Side-chain choices in an antibody Fv modelled against CopC

The surface that this antibody Fv covers on the copper resistance protein CopC, from Alphaproteobacteria, consists of beta strands and a short stretch of loop. It presents methionine and leucine among small and polar residues, along with positively charged arginine and lysine. All structures are models, and every verdict on binding comes from a calculated interface score, not an experiment.

Target sequence: MLKSLIVAFSLLAAGPALAQHAHGAQKGPNGGPLEDVAGVHAELVVSGETLTFHVVDEAGKPVDTAGFTGSAMLASGADRKTIQLTAGGQTLAGTAPSTIVKGTAVTLLIKTPAGKSGQAKFTTP

Starting Fv: VH: EVQLVQSGAEVKKPGSSVKVSCKASGYTFTDYFMHWVRQAPGQGLEWIGEIYPEDGGAKYNQKFKDRATLTVDKSTSTAYMELSSLRSEDTAVYYCARDLENDDLYPLGVWGQGTLVTVSS VL: DIQMTQSPSSVSASVGDRVTITCKASQSIFIVLAWYQQKPGKSPKLLIYKADTLQSGVPSRFSDSGSGTDFTLTISSLQPEDFATYFCQQTLYYPWTFGGGTKVEIK

Structure prediction before any mutation:
């Protein structure tokens, strides 16, 4: 018996709630949440105190992050922090003053060498 | 409707303390940071600090760290700012203000009406 | 601390004029900038945040451009209700800091 399931293509046009919904829905090659920002894709990987964003282009190829600038805003309850990020070949990375707990809200802010800026929101795994 | 209603004007002598209240209504008080900002007459705005009502965690502009104390009363949805060792240059309108959204880069979307504190000898 | 340098300190303008106010940050704040309007005897009112997002109910004659360190608030056609003082603010790095303000006055 054929299952007749019509999958309607729906354009997601909702505001900030869908941006939060996208956290953890898409995964990058390193298993971390993946988001669009400033014309590139950024994948968040957290290890202890370190945030690492692996940067790829829209085709999925690694991007040289030389000349990028970046900052990460972290929030967990009353604990708000801002970390400057350093380019590391194909990554932007920074160190928090303490271990990054699961469920921390992270806002990535970046600017490309071409001057394109953007933000992306993550929830730490 | 989201509202922040502040206590009335105060006249204080140098060396004393003032405690300004800010009563919140129309939203979940514990979900948003509360900020305090002051404005001397005819002057710009100066950020004093912020408090997260859920746990009372506070951060201060270092200029005020030794003199300002931010507290909340969750049962009355009221934030307080106390400033001690008052000087004439502390004469200002003091505002409470709330984040627009908790995670939207922290603009101050809702403001109290202001409380004039006058410090005169 | 990040200094926010706002210019001019005042401008005299007529209804219908285009008014431009600049705000410079002492280091990059990316897009983390807000603009406020304050009328005499009133508390500030949020106009723009994230350097380009109008607060609900704010007329489209208000716009912002810029990122990084240099930002511009534009009022494309000044209205009588727009005579006020305007402040920029950054909230990326603690402590939060404001520009010195720009008073827009009737010519």
């Amino acid at each position: 018996m054929l299952k007749s399931l019509i999958v309607a293509f729906s354009l997601l046009a909702a505001g900030p709630a869908l941006a939060q919904h996208a956290h953890g829905a898409q995964k990058g090659p390193n298993g971390g949440p993946l988001e669009d920002v400033a014309g590139v894709h950024a994948e968040l990987v957290v290890s202890g105190e370190t945030l690492t964003f692996h940067v790829v282009d829209e085709a999925g190829k690694p991007v040289d992050t030389a000349g990028f600038t970046g900052s990460a805003m972290l929030a967990s309850g009353a604990d708000r922090k801002t970390i400057q990020l350093t380019a590391g070949g194909q990554t932007l990375a920074g160190t928090a003053p303490s271990t990054i707990v699961k469920g921390t809200a992270v806002t990535l802010l970046i600017k490309t060498p071409a001057g394109k800026s953007g933000q992306a929101k993550f929830t730490t795994p | 409707e989201v509202q922040l209603v502040q206590s009335g004007a105060e006249v204080k002598k140098p060396g004393s303390s003032v405690k300004v209240s800010c009563k919140a209504s129309g939203y979940t008080f514990t979900d948003y940071f509360m900020h305090w900002v002051r404005q001397a007459p005819g002057q710009g705005l100066e950020w004093i600090g912020e408090i997260y009502p859920e746990d009372g965690g506070a951060k201060y502009n270092q200029k005020f760290k030794d003199r300002a104390t931010l507290t909340v009363d969750k049962s009355t949805s009221t934030a307080y700012m106390e400033l001690s060792s008052l000087r004439s240059e502390d004469t200002a309108v003091y505002y409470c203000a709330r984040d627009l959204e908790n995670d939207d880069l922290y603009p101050l979307g809702v403001w109290g009406q202001g409380t004039l504190v006058t410090v005169s000898s | 601390d990040i200094q926010m340098t706002q210019s001019p300190s005042s401008v005299s303008a007529s209804v219908g004029d285009r008014v431009t106010i600049t705000c410079k940050a002492s280091q990059s704040i990316f897009i983390v900038l807000a603009w406020y309007q304050q009328k005499p005897g009133k508390s500030p009112k949020l106009l723009i945040y994230k350097a380009d997002t109008l607060q609900s109910g704010v007329p489209s004659r208000f716009s912002d451009s810029g990122s990084g360190t240099d930002f511009t608030l534009t009022i494309s056609s000044l209205q009588p209700e727009d005579f006020a003082t305007y402040f920029c603010q950054q909230t990326l790095y603690y402590p939060w800091t404001f520009g010195g303000g720009t008073k827009v006055e009737i010519k």

Numbering runs sequentially along each chain. Binder residues are marked heavy-chain or light-chain, and all others belong to CopC. Each variant is built on and compared with the current lead, initially the starting Fv.

Variant 1 puts serine in place of light-chain Thr91, in CDR-L3, and is predicted to be beneficial. The swap removes a methyl group and keeps the hydroxyl. Either residue only grazes CopC's Met73, but elsewhere heavy-chain Asp103 gains a salt bridge to Lys121, so the benefit may be indirect. This becomes the current lead.

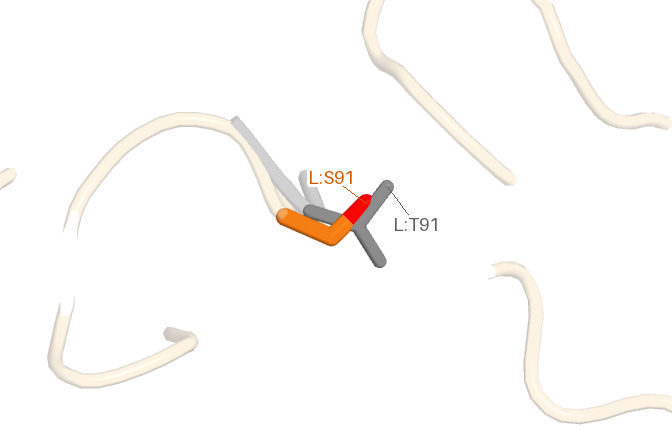
Serine (orange) in place of light-chain Thr91 (gray), with no target residue, otherwise blue, near enough to draw. The close-ups each come from a single predicted structure, whose polar contacts are dashed; the text counts only contacts that most of the models share.

Variant 2, with leucine in place of light-chain Tyr49 and aspartate in place of light-chain Tyr94, is far inferior by the score. The first position, in the framework, has no steady contact either way; the second, in CDR-L3, loses a glancing contact with Arg80. The Fv shifts, separating heavy-chain Tyr106 from Met73 and Arg80 and breaking the Lys121 salt bridge. New packing elsewhere on Met73 and Leu109 apparently cannot compensate.

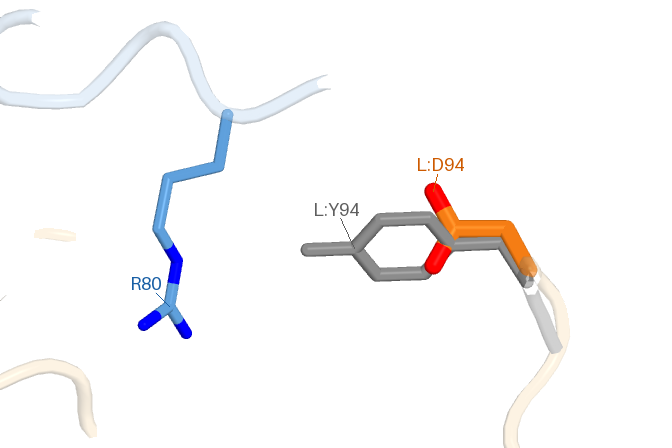
Aspartate in place of light-chain Tyr94, with target Arg80.

Variant 3 has tyrosine in place of light-chain Lys50 and valine in place of light-chain Leu92, and predicted affinity is much lower. In CDR-L3, the leucine lies against Ser71, Met73 and Thr82, and its backbone hydrogen-bonds to Thr82. The shorter valine retains only the Thr82 packing. The new CDR-L2 tyrosine reaches Leu109, but the pose changes, light-chain Val32 leaves Leu109, and light-chain Tyr93 loses Ser71 and Thr82. Either swap could be responsible.

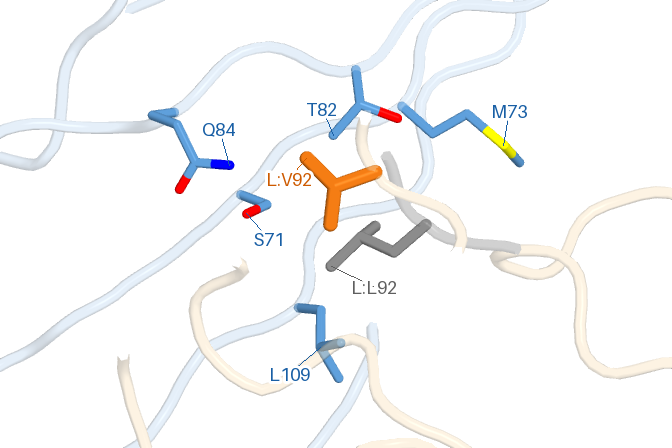
Valine in place of light-chain Leu92, with target Ser71, Met73 and Thr82.

Variant 4, serine in place of light-chain Tyr93, brings a large predicted loss. This CDR-L3 tyrosine rests on Thr82 and Gln84 and hydrogen-bonds to Ser71. Serine also has a hydroxyl, but presumably lacks the reach and makes no lasting contact. The Fv settles differently, gaining heavy-chain hydrogen bonds to Ala78 and Thr107 while losing the packing of heavy-chain Tyr106. One side chain thus appears to help position both chains.

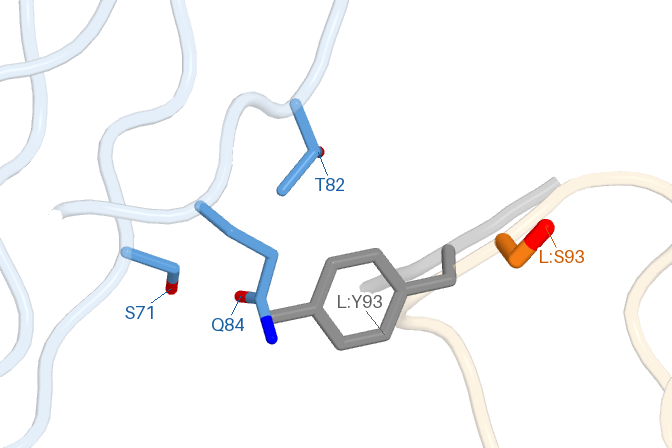
Serine in place of light-chain Tyr93, with target Ser71, Thr82 and Gln84.

Variant 5 combines phenylalanine in place of heavy-chain Tyr106, leucine in place of light-chain Ile31 and threonine in place of light-chain Ser91, and is a much poorer predicted binder. Phenylalanine preserves the CDR-H3 packing against Met73 and Arg80, while the light-chain positions lose faint contacts with Leu109, Gln119 and Met73. Undoing variant 1 probably contributes, but these small contact changes do not explain so large a drop.

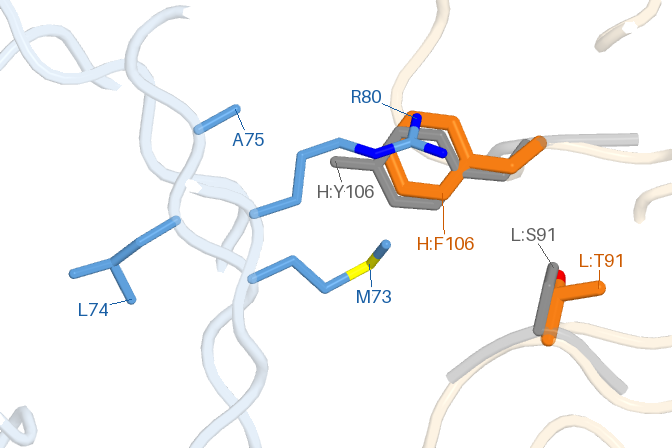
Phenylalanine in place of heavy-chain Tyr106 and threonine in place of light-chain Ser91, with target Met73 and Arg80.

Variant 6 puts threonine, leucine and leucine in place of light-chain Ile31, Val32 and Tyr94, respectively, and is predicted to be strongly deleterious. In the current lead, the CDR-L1 valine sits against Met73 and Leu109, the isoleucine brushes Leu109 and Gln119, and the tyrosine brushes Arg80. The variant cannot be placed reliably on CopC, so a disturbed hydrophobic fit is only a conjecture.

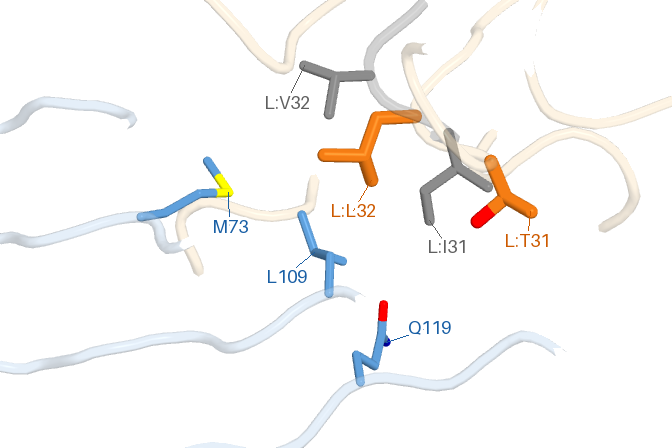
Threonine and leucine in place of light-chain Ile31 and Val32, with target Met73, Leu109 and Gln119.

Variant 7, isoleucine in place of heavy-chain Leu105, is inferior by the score. The CDR-H3 leucine lightly touches Met73, Thr107, Gln119 and Lys121, whereas isoleucine settles on Met73 alone, and light-chain Leu92 gains packing on Leu109. Firmer contacts do not help here, perhaps because branching next to the backbone suits this loop less well.

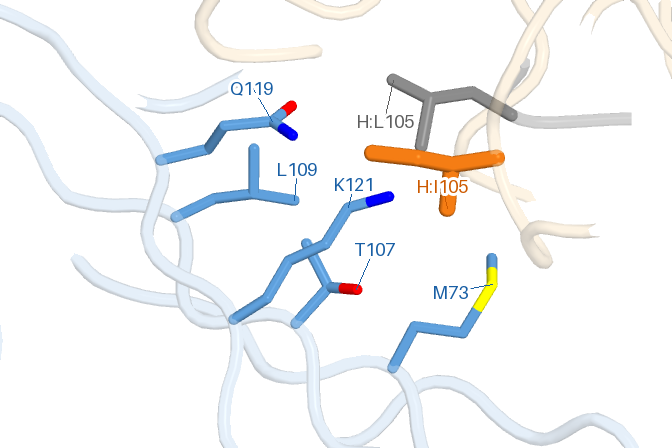
Isoleucine in place of heavy-chain Leu105, with target Met73, Thr107, Gln119 and Lys121.

With proline in place of light-chain Tyr93, variant 8 has much lower predicted affinity. Proline restricts the backbone and keeps none of the contacts with Ser71, Thr82 and Gln84. The Fv moves, and heavy-chain Asp104 takes over from heavy-chain Tyr106 at Met73 and Arg80. Since serine fares similarly, losing the tyrosine is a simpler explanation than anything peculiar to proline.

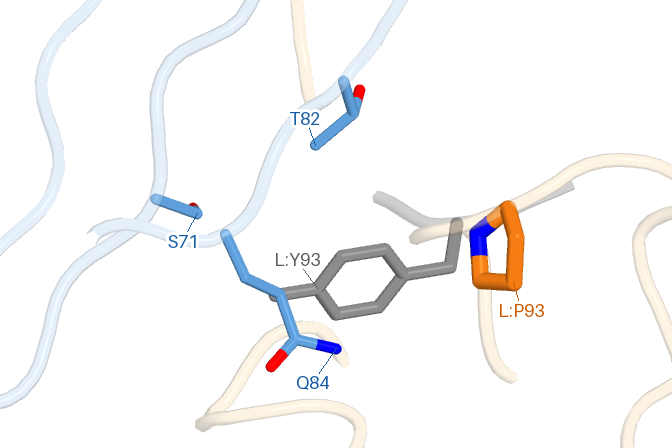
Proline in place of light-chain Tyr93, with target Ser71, Thr82 and Gln84.

Variant 9 carries isoleucine in place of heavy-chain Phe33 and phenylalanine in place of heavy-chain Asp103, for a large predicted loss. The swaps remove a CDR-H1 ring that covers Ala78 and Arg80 and a CDR-H3 negative charge that pairs with Lys121. No trustworthy pose emerges, and the two effects cannot be separated.

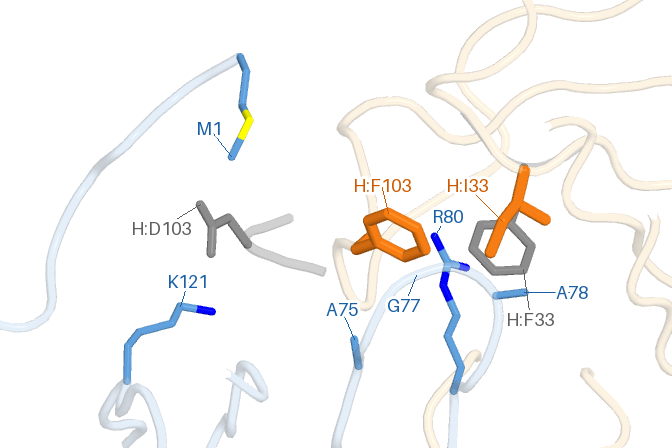
Isoleucine and phenylalanine in place of heavy-chain Phe33 and Asp103, laid onto the earlier pose, with target Ala78, Arg80 and Lys121.

Variant 10, with phenylalanine in place of light-chain Tyr49 and asparagine in place of light-chain Leu92, is a far poorer predicted binder. The framework position again makes no steady contact. Asparagine hydrogen-bonds to Gln84 but gives up leucine's packing and its backbone bond to Thr82. In the altered pose, light-chain Tyr94 engages Arg80 and light-chain Val32 loses Leu109. Together with variant 3, this suggests that leucine's length and nonpolar surface matter, although neither variant isolates it.

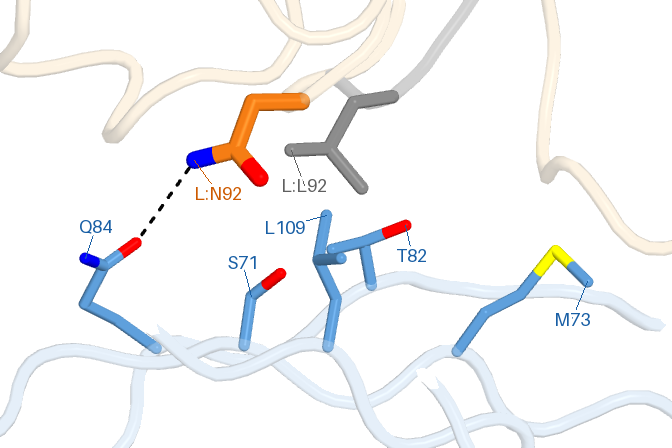
Asparagine in place of light-chain Leu92, with target Met73, Thr82 and Gln84.

Variant 11 puts alanine in place of light-chain Gln27 and tyrosine in place of light-chain Lys50, and is far inferior by the score. Alanine drops a marginal CDR-L1 contact with Gln84. Tyrosine lies against Leu109 and Gln119, where lysine only skims Gln119. The Fv shifts, Lys121 changes partner from heavy-chain Asp103 to heavy-chain Asp104, and light-chain Leu92 leaves Met73. As in variant 3, light-chain Val32 loses Leu109, suggesting that the added ring competes for that surface.

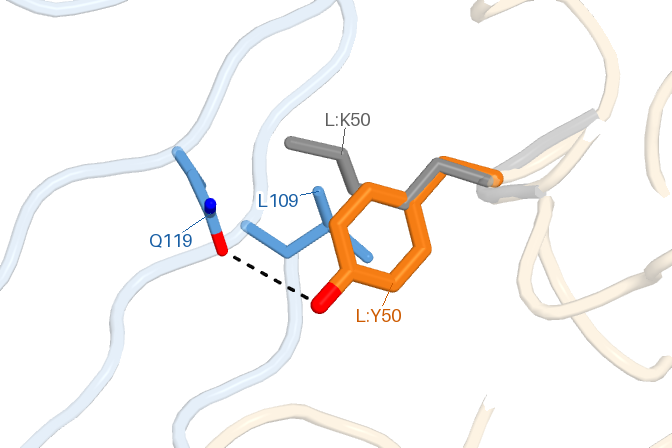
Tyrosine in place of light-chain Lys50, the old binder laid onto the new pose, with target Leu109 and Gln119.

Variant 12 has glutamate in place of heavy-chain Asp99 and alanine in place of light-chain Gln55, and predicted affinity is higher. Glutamate keeps the CDR-H3 salt bridge to Arg80, and its extra methylene may allow a better geometry. The CDR-L2 position has no steady contact before or after, but could contribute indirectly. Heavy-chain Asp103 loses its salt bridge to Lys121, which therefore seems dispensable. Both swaps pass into the current lead.

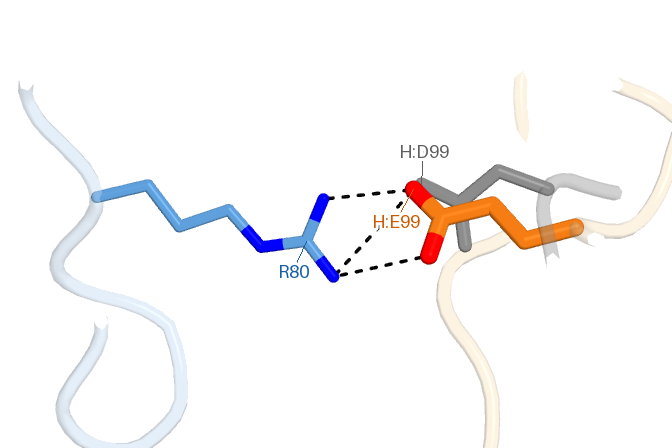
Glutamate in place of heavy-chain Asp99, with target Arg80.

Variant 13 combines leucine in place of heavy-chain Phe33, aspartate in place of light-chain Leu92 and arginine in place of light-chain Tyr93, and is predicted to be strongly deleterious. The model finds no dependable pose. A plausible reason is that two regions suffer together: the ring over Ala78 and Arg80 disappears, and charges, which are costly to bury, replace the side chains covering Met73, Thr82 and Gln84.

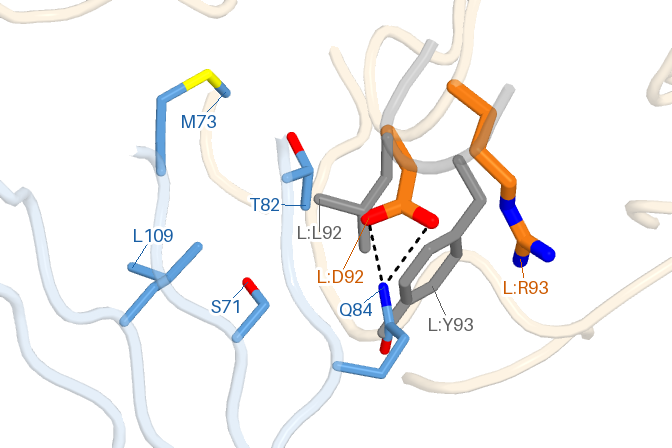
Aspartate and arginine in place of light-chain Leu92 and Tyr93, with target Ser71, Met73, Thr82 and Gln84.

Variant 14, glycine in place of heavy-chain Asn102, is predicted to be roughly neutral. Neither residue at this CDR-H3 position holds a contact with CopC, which fits the result. Light-chain Tyr94 gains packing against Arg80 without a clear benefit, and the current lead stays as it is.

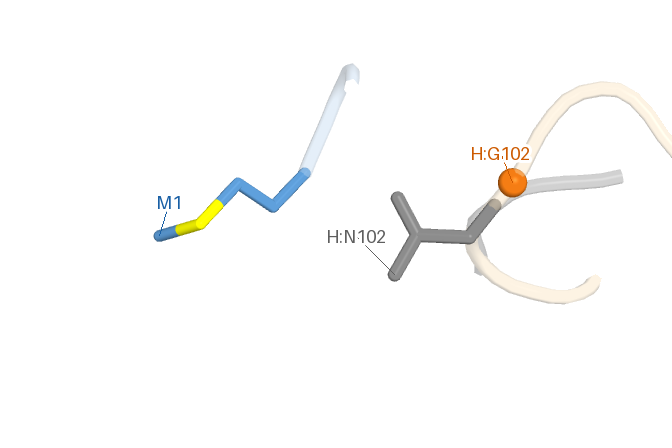
Glycine in place of heavy-chain Asn102, with target Met1.

Variant 15, glycine in place of heavy-chain Phe33, gives a large predicted loss. Glycine has no side chain to cover Ala78 and Arg80 and may also loosen CDR-H1, and the Fv's placement becomes uncertain. This single swap isolates the position, making it a likely contributor in variants 9 and 13.

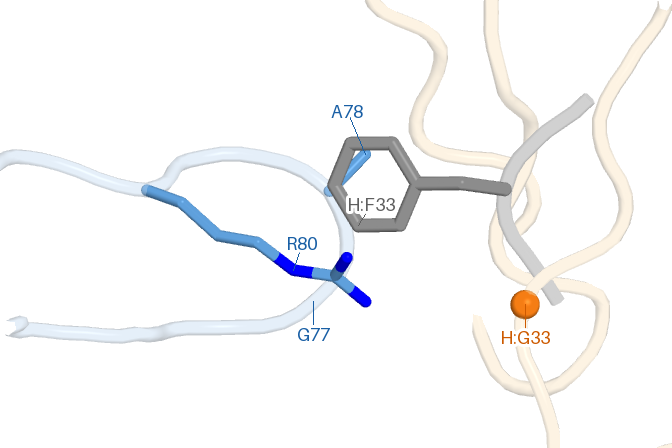
Glycine in place of heavy-chain Phe33, with target Gly77, Ala78 and Arg80.

Variant 16 carries phenylalanine in place of heavy-chain Tyr32, glycine in place of heavy-chain Asn102 and phenylalanine in place of light-chain Trp96, and is superior by the score. None of these positions, in CDR-H1, CDR-H3 and CDR-L3, steadily touches CopC before or after. Light-chain Tyr94 gains packing against Arg80, but it also does so in the neutral variant 14, so the contacts leave the gain unexplained. The smaller aromatics may adjust the loops, with or without help from the glycine. All three swaps are kept.

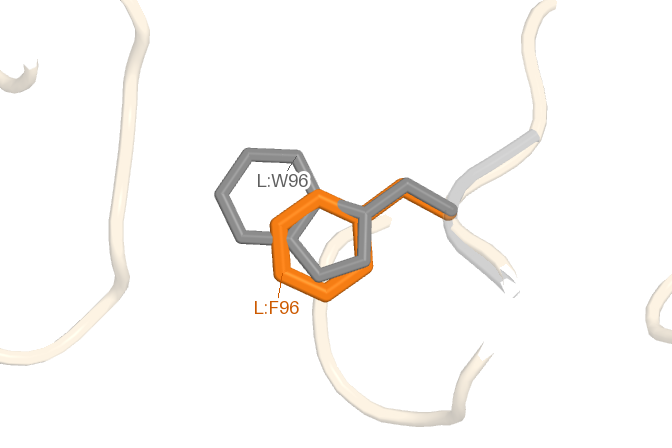
Phenylalanine in place of light-chain Trp96, with no target residue near enough to draw.

Variant 16, which inherits the swaps of variants 1 and 12, is the best design overall and a far better predicted binder than the starting Fv.

Final Fv: VH: EVQLVQSGAEVKKPGSSVKVSCKASGYTFTDFFMHWVRQAPGQGLEWIGEIYPEDGGAKYNQKFKDRATLTVDKSTSTAYMELSSLRSEDTAVYYCARELEGDDLYPLGVWGQGTLVTVSS VL: DIQMTQSPSSVSASVGDRVTITCKASQSIFIVLAWYQQKPGKSPKLLIYKADTLASGVPSRFSDSGSGTDFTLTISSLQPEDFATYFCQQSLYYPFTFGGGTKVEIK

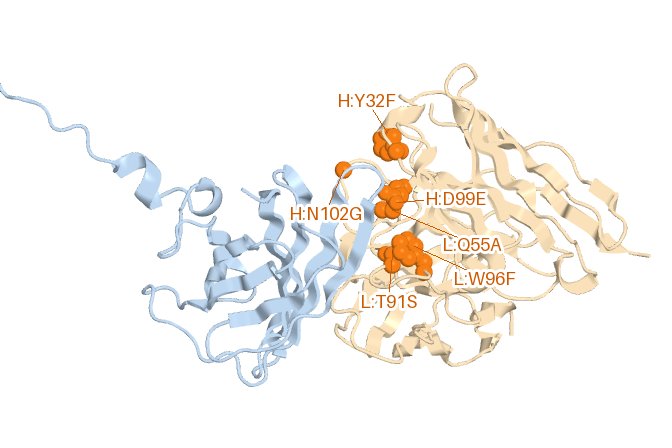
The final complex, with CopC pale blue, the Fv pale orange and side chains that differ from the start as orange spheres.

The predictions favor a binder that surrounds CopC's Arg80 with acids and aromatic rings. Heavy-chain Glu50 and Glu99 pair with its charge, while heavy-chain Phe33, heavy-chain Tyr106 and light-chain Tyr94 pack against it. Heavy-chain Lys59 hydrogen-bonds to its backbone, and heavy-chain Tyr52 covers the neighboring Gly77 and Ala78.

Across the strands, they favor nonpolar side chains over Met73 and Leu109, supplied by light-chain Phe30, Ile31, Val32 and Leu92, together with light-chain Tyr93, which spans Ser71, Thr82 and Gln84. They disfavor replacing heavy-chain Phe33 or light-chain Tyr93 and, on the less direct evidence of combined swaps, making light-chain Leu92 shorter or polar or putting tyrosine in place of light-chain Lys50. Every variant that shifts the pose scores far lower despite its new contacts, whereas the predicted gains come from mostly conservative swaps that preserve the central ones.